# Fitting a nanobody to a charged helical surface

How can a binder cover nonpolar side chains while also satisfying the acids and bases around them? That is the problem posed by a helical site on a DUF6415 family natural product biosynthesis protein from Streptomyces, where isoleucine, valine and leucine lie among glutamates and arginines.

Target sequence: MSDQMPNTATRIDMCRDIEIAMALAVACPTGAVATAVRGRLRGYIIGLVEPAEIYVHALKAETRDRDIAEGTLRHAQKLLRESGGDPAARLRLLAKGVDHLMRYAAEARRP

Starting nanobody: QVQLVESGGGSVQAGGSLRLSCAASGSTDIIFTMGWFRQAPGKEREGVAALRRSSGSTYYANSVKGRFTVSLDNAKNTVYLQMNSLKPEDTALYYCAASTLSILSLKWSDDDAYWGQGTQVTVSA

Predicted starting complex, target first:
Amino acid sequence: MSDQMPNTATRIDMCRDIEIAMALAVACPTGAVATAVRGRLRGYIIGLVEPAEIYVHALKAETRDRDIAEGTLRHAQKLLRESGGDPAARLRLLAKGVDHLMRYAAEARRP
Amino acid sequence: QVQLVESGGGSVQAGGSLRLSCAASGSTDIIFTMGWFRQAPGKEREGVAALRRSSGSTYYANSVKGRFTVSLDNAKNTVYLQMNSLKPEDTALYYCAASTLSILSLKWSDDDAYWGQGTQVTVSA
Repeated sequence: MSDQMPNTATRIDMCRDIEIAMALAVACPTGAVATAVRGRLRGYIIGLVEPAEIYVHALKAETRDRDIAEGTLRHAQKLLRESGGDPAARLRLLAKGVDHLMRYAAEARRP
Repeated sequence: QVQLVESGGGSVQAGGSLRLSCAASGSTDIIFTMGWFRQAPGKEREGVAALRRSSGSTYYANSVKGRFTVSLDNAKNTVYLQMNSLKPEDTALYYCAASTLSILSLKWSDDDAYWGQGTQVTVSA
């Protein structure tokens, strides 16, 4: 089927949810709205892993940049397994994970 | 939230073959690497083979290269281990593992993976 989805629109949605998550972490980290945002952030991370892998693995092995990027990817993937803990912290960590992987995925698309 | 069920273990004479299966269920969309580990009595658990789901890339322990093949049926969320030319040294409890990490290696932390119950493989001389 045709590929019609503009990357800018998808990025705008993710950036908005990052901002919402940060606000919810301060004001209302539990309840239906927080649960919905957390679910969307998890979904973003899942979809971003593959393009982020492409970026990370294109970096030169045994360099600081490569080590940092591998660690960032690993931490974001670990958030997908975790449950419980402080709900405000979890919202912030998921939002940060999405932000980092979006940057890696954007770099992977550059010719 | 990921369950792994192994099957296909058993007893076989040296030179024989077995095929292990491992079906994954639950939240499988967070699993990026699947693999097989084994533990003989009195020994540490060791990695046997791993497969990255996105690319199909595989990695094998030197002791099994050329004899064992790991493969994946994504539609069934099932990973297989075809074991040929079996030796008594391959006798062990074989575990299926599913990692939330994308790193293709045989060195997995227990915290980074889901593990099956194990299936016994016994190879007699």

Every structure and every change in binding described here is predicted rather than measured. Residues are numbered sequentially along each chain, not by an antibody scheme. All mutations are in the binder, and each trial is compared with the template, the best design so far.

## The CDR3 and CDR1 loops

Trial 1. What does T100E, which adds an acid to CDR3, do to the starting design?

Result: The mutation is computed to be unfavorable. Binder Thr100 has a backbone hydrogen bond with target Gln77, whereas the glutamate variant cannot be placed reliably. A backbone bond need not depend on the side chain, so the contacts leave the loss unexplained.

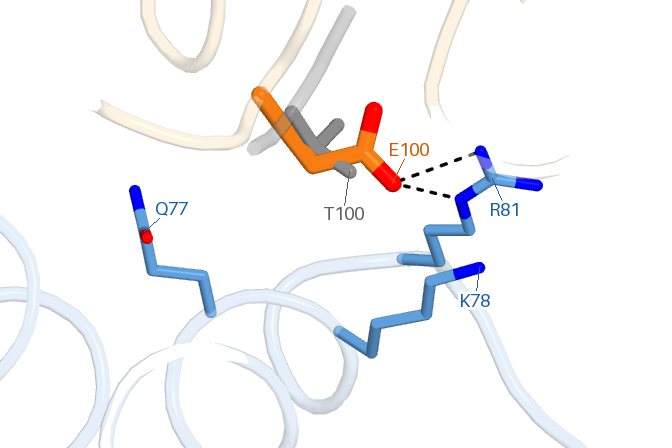
T100E is shown with target Gln77, Lys78 and Arg81, with the old side chain gray, the new one orange and target residues blue. These views use one predicted model apiece and draw its polar contacts as dashes; the text counts only contacts that most of the models share.

Trial 2. How does I30V+S102K+Y114E, spanning CDR1 and CDR3, fare?

Result: It is computed to be unfavorable, and the template stands. In the template, Ile30 touches target Ile46 and Leu80, Ser102 hydrogen-bonds to target Glu53 and Gln77, and Tyr114 lies against target Arg81. The variant's position is uncertain. Lysine may be too long to replace serine, but any of the mutations could be responsible.

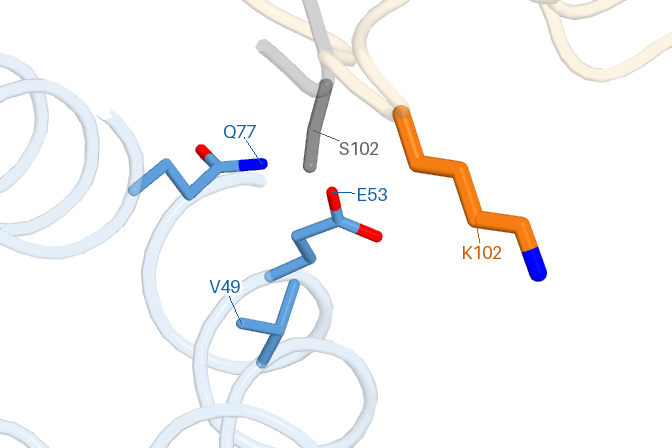
S102K is shown with target Val49, Glu53 and Gln77.

Trial 3. What about I30V alone?

Result: This too is computed to be unfavorable, with no dependable model of the complex. Valine is one carbon smaller than isoleucine, so it may fall short of the nonpolar surface of target Ile46 and Leu80.

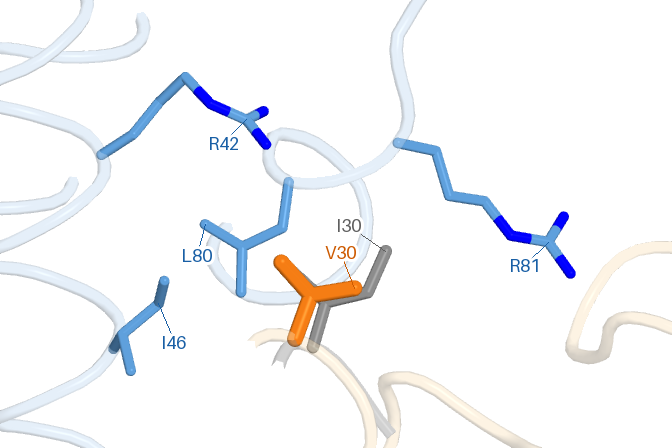
I30V is shown with target Arg42, Ile46, Leu80 and Arg81.

## CDR2 and its neighboring loops

Trial 4. What follows from R52K+Y114F, conservative swaps in CDR2 and CDR3?

Result: The pair is computed to be favorable and becomes the template. Binder Arg52 only grazes target Glu53 and His57, but Lys52 lies against Glu53 and forms a salt bridge with it, while binder Ser102 gives up its packing there. Phe114 rests on target Arg81 as tyrosine does. The new charge pair is a plausible cause, although neither mutation is tested alone.

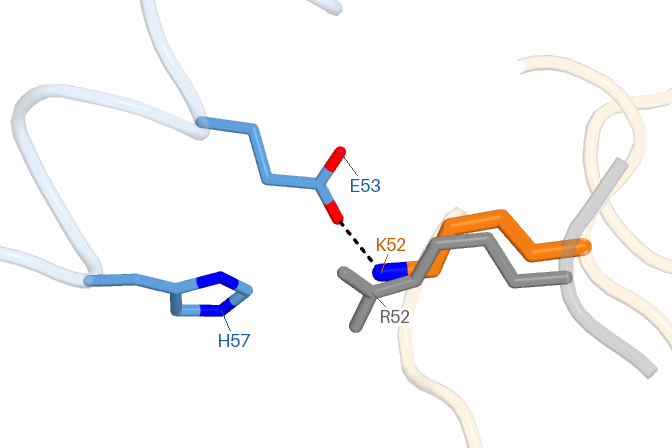
R52K is shown with target Glu53 and His57.

Trial 5. How does the template respond to F32Y+S54N, in CDR1 and CDR2?

Result: The change is computed to be strongly unfavorable. Binder Phe32 sits against target Ile46, Val49 and Leu80, and Ser54 against target Glu50, while the variant has no clear placement. Tyrosine may push a hydroxyl into nonpolar surroundings, or asparagine may crowd the glutamate.

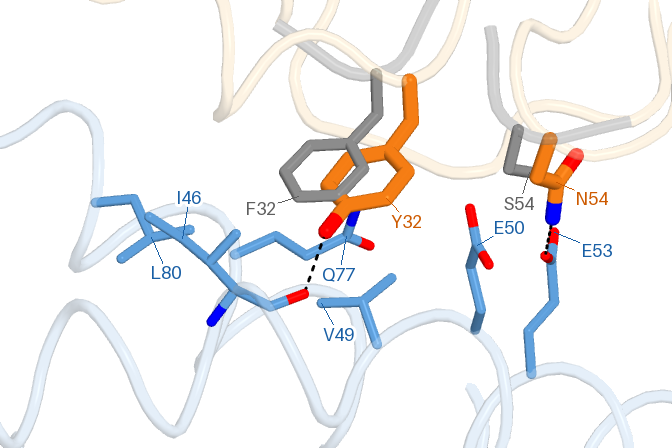
F32Y+S54N is shown with target Ile46, Val49, Glu50 and Leu80.

Trial 6. What is the effect of F32I+L101Q, in CDR1 and CDR3?

Result: The effect is computed to be highly unfavorable. The mutations remove the Phe32 ring from the target's nonpolar patch and replace Leu101, which lies along target Arg74 and Gln77. The new contacts cannot be trusted, but isoleucine may cover less of the patch than a broad ring does.

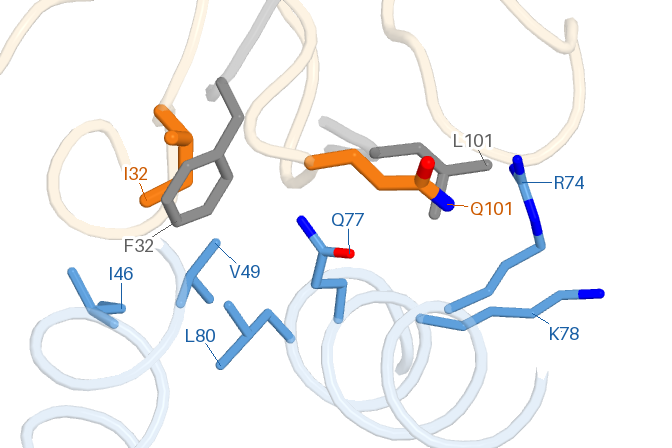
F32I+L101Q is shown with target Ile46, Val49, Arg74, Gln77 and Leu80.

Trial 7. Where does D29W+D112Y+A113K, in the same loops, leave the design?

Result: It is computed to be very unfavorable. Binder Asp29 and Ala113 only brush target Ile46 and Arg81 respectively, but Asp112 forms a salt bridge with target Lys78. No reliable arrangement emerges for the variant. Losing that bridge while adding bulk and positive charge probably suits this basic stretch poorly.

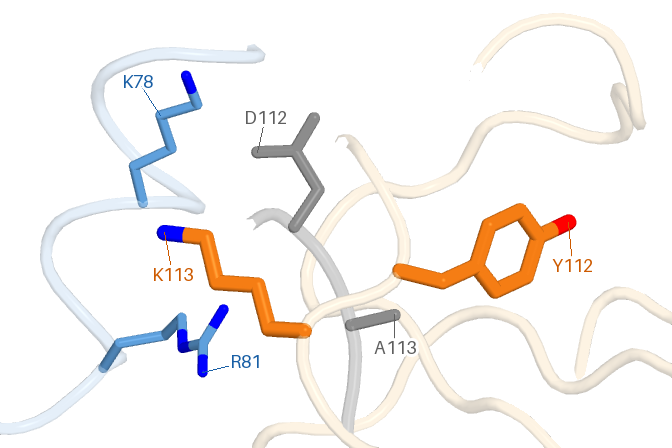
D112Y+A113K is laid onto the template's pose, beside target Lys78 and Arg81.

Trial 8. What happens when D29Y+K52N+T100R alters all three loops?

Result: The set is computed to be strongly unfavorable, and its geometry is unresolved. Asparagine cannot keep the salt bridge from Lys52 to target Glu53. Thr100 has its backbone bond to target Gln77 and touches target Arg81, so an arginine there may be repelled. The effect of Tyr29, replacing a faint contact with target Ile46, is unknown.

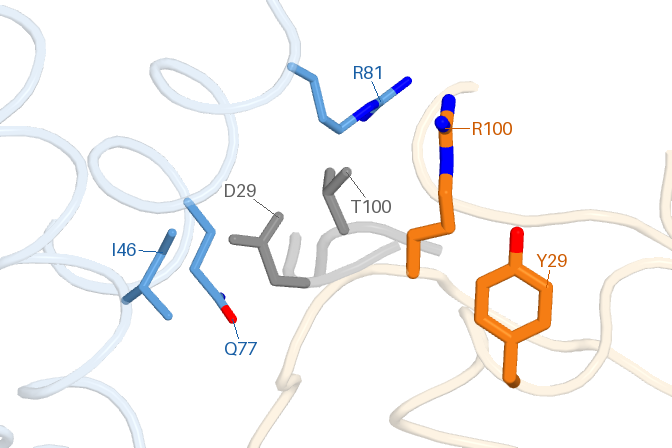
D29Y+T100R is shown with target Ile46, Gln77 and Arg81.

## The flanks of CDR3

Trial 9. How does A113S+F114Y, adding hydroxyls late in CDR3, compare?

Result: The pair is computed to be unfavorable, so the trial 4 design remains the template. There, Ala113 skims target Arg81 and Phe114 leans on it. The variant cannot be positioned with confidence, and these contacts offer no clear explanation.

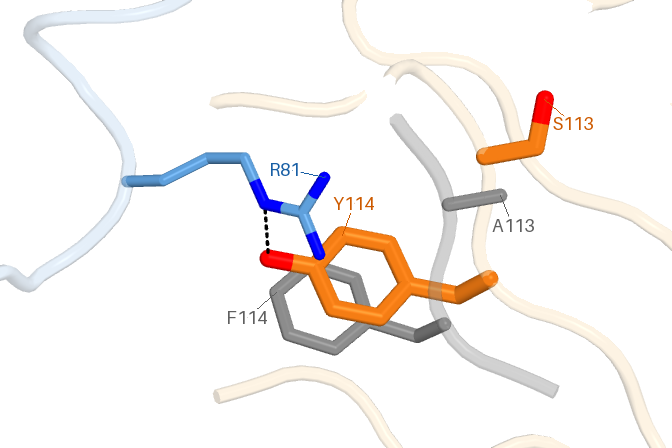
A113S+F114Y is shown with target Arg81.

Trial 10. What comes of T100E+L101R+F114Y, all in CDR3?

Result: The combination is computed to be favorable and is carried forward. Glu100 keeps the backbone bond to target Gln77 and the packing on target Arg81, and adds a salt bridge to that arginine. Arg101 pairs with target Glu70 while still lying against target Arg74, despite their like charges. Tyr114 now hardly reaches Arg81.

The binder also shifts. Its Asp29 gains a salt bridge to target Arg42, its Lys52 switches from target Glu53 to Glu50, and its Ser54 hydrogen-bonds to Glu50. Binder Phe32 leaves target Leu80, and Ser102 loses its backbone bond to target Gln77. Since T100E alone loses ground in trial 1, its value seems to depend on its neighbors or on the pose.

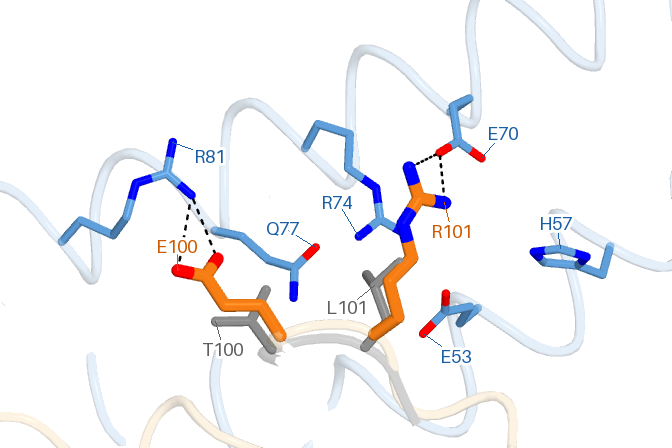
T100E+L101R is shown with target Glu70, Arg74, Gln77 and Arg81, with the old binder laid onto the new pose.

## Across the three-loop surface

Trial 11. What does K52R+A113S do in CDR2 and CDR3?

Result: Computed to be favorable, it gives the next template. The salt bridge from Lys52 to target Glu50 gives way to a marginal Arg52 contact, and residue 113 has no steady partner before or after. The contacts do not account for the gain.

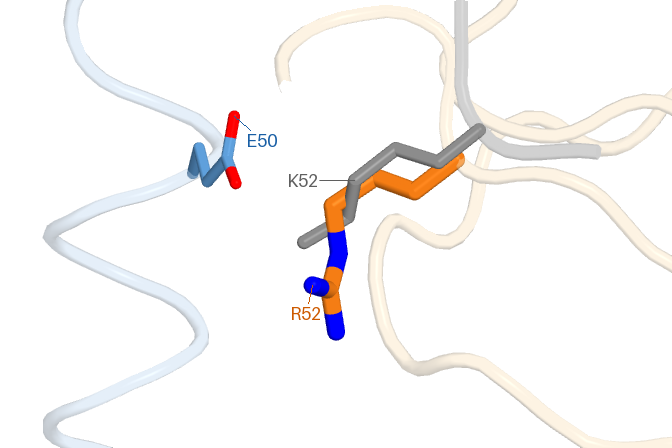
K52R is shown with target Glu50.

Trial 12. How does D29H+I30V+Y114L, in CDR1 and CDR3, turn out?

Result: It is computed to be highly unfavorable, with no trustworthy placement. Binder Asp29 pairs with target Arg42 and touches target Ile46, Ile30 meets target Leu80, and Tyr114 grazes target Arg81. Removing the acid may compound the cost of I30V seen in trial 3, though Y114L could also contribute.

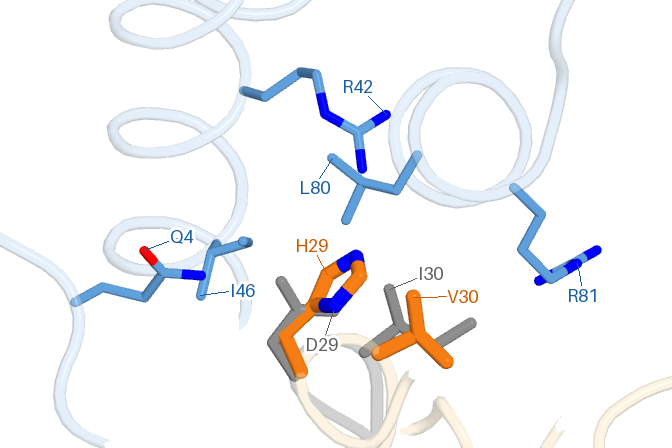
D29H+I30V is shown with target Arg42, Ile46 and Leu80.

Trial 13. What is the effect of lengthening a CDR3 acid with D111E?

Result: The mutation is computed to be about neutral and is not kept. Either acid makes only glancing contact with target Arg81, which may be why the extra length matters little.

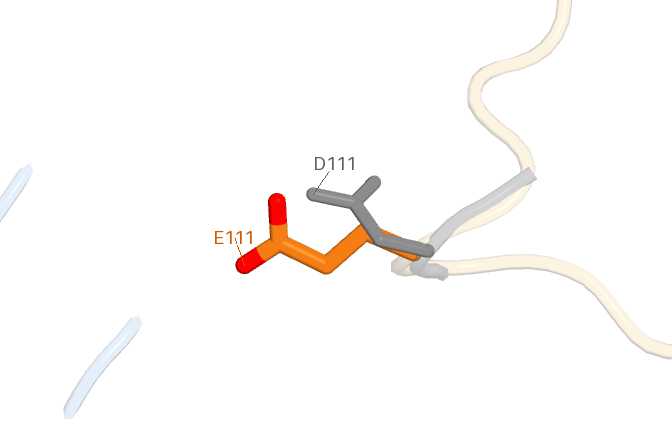
D111E is shown, with no target residue near enough to draw.

Trial 14. What happens when S55D puts an acid in CDR2?

Result: The mutation is computed to be favorable and joins the template. Neither serine nor aspartate holds a steady contact with the target. Longer-range electrostatics or loop shape might be involved, but the contacts give no answer.

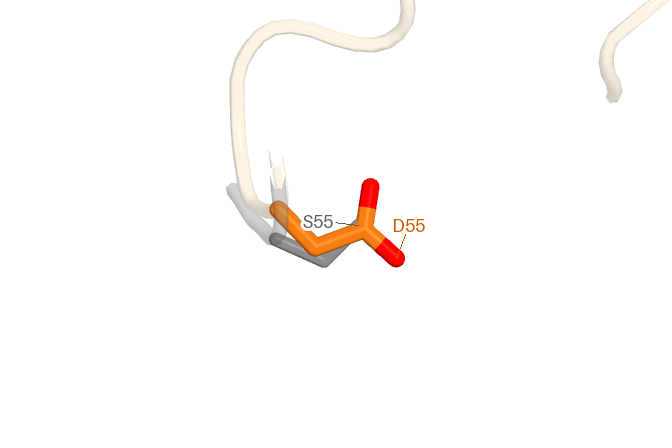
S55D is shown, with no target residue near enough to draw.

Trial 15. How does F32M+D112E, in CDR1 and CDR3, fare?

Result: The pair is computed to be strongly unfavorable. Phe32 covers target Ile46 and Val49, whereas Met32 reaches only Val49. Asp112 skims target Arg74 and Arg81, and Glu112 forms a salt bridge with Arg74. One reading is that the new charge pair cannot repay the lost nonpolar packing, but the mutations are not separated.

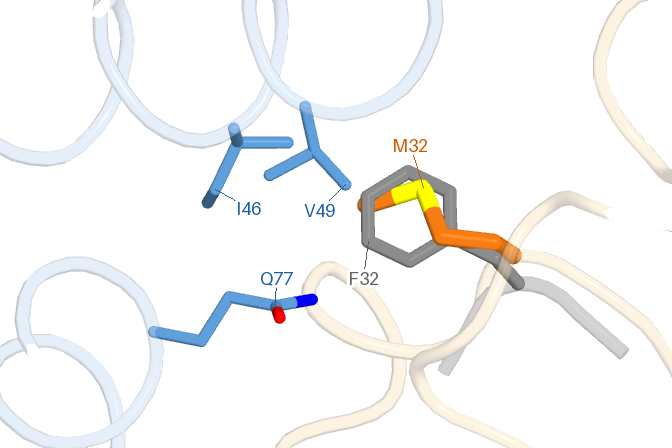
F32M is shown with target Ile46, Val49 and Gln77.

Trial 16. What does restoring the CDR3 threonine with E100T do?

Result: The reversal is computed to be unfavorable, so Glu100 stays. Threonine keeps the backbone bond to target Gln77 but loses the packing and salt bridge with target Arg81, even as binder Ile30 regains target Ile46. This isolates a benefit of glutamate in this template, probably from pairing with Arg81 in the shifted pose.

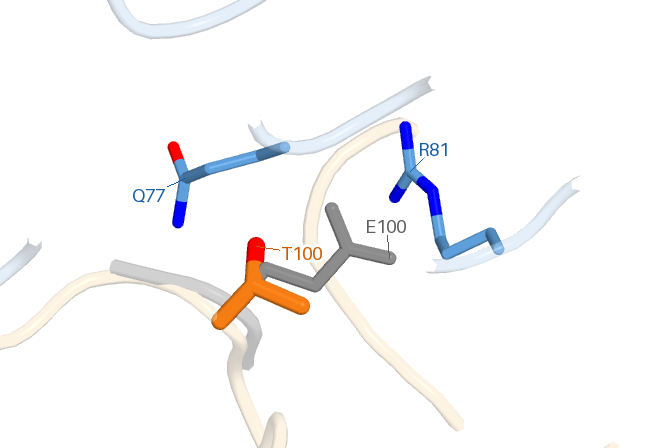
E100T is shown with target Gln77 and Arg81.

## The whole interface

The best design is the template from trial 14, which differs from the start by S55D+T100E+L101R+A113S. It is computed to be far more favorable than the starting nanobody, and its interface is modelled with confidence.

Final sequence: QVQLVESGGGSVQAGGSLRLSCAASGSTDIIFTMGWFRQAPGKEREGVAALRRSDGSTYYANSVKGRFTVSLDNAKNTVYLQMNSLKPEDTALYYCAASERSILSLKWSDDDSYWGQGTQVTVSA

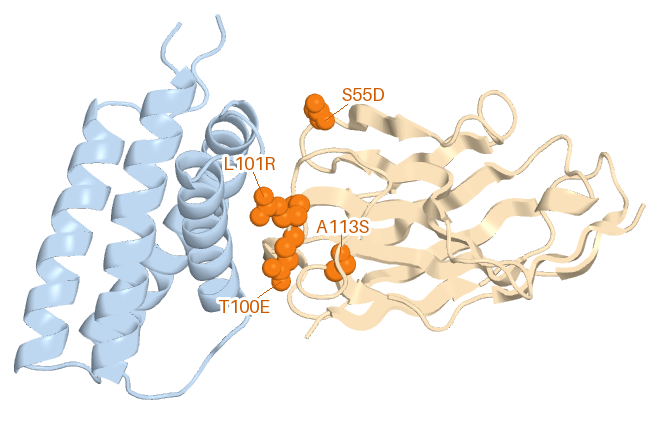
The final complex is shown with the target pale blue, the binder pale orange and the side chains that differ from the start as orange spheres.

What does this target want? The predictions favor a nonpolar CDR1 anchor, with binder Phe32 on target Ile46 and Val49 and binder Ile30 on target Leu80. Around it they favor matched charges: acids at binder positions 29 and 100 for target Arg42 and Arg81, and bases at 52 and 101 for target Glu50 and Glu70. Arg52 does form its salt bridge in the final model. Small hydroxyl side chains at binder 54 and 102 hydrogen-bond to target Glu50 and Glu53, binder Ile103 rests on target Glu53 and His57, and binder Asp111 has a backbone bond with target Arg81. Aspartate is also favored at binder 55, without a steady partner.

The predictions argue against shortening Ile30 or removing Glu100 once its salt bridge is established. Every variant that replaces binder Phe32, Asp29 or Asp112 also fares far worse, though always alongside other mutations. Charge pairs are best judged in context, because the same mutation can be computed to hurt in one template and help in another.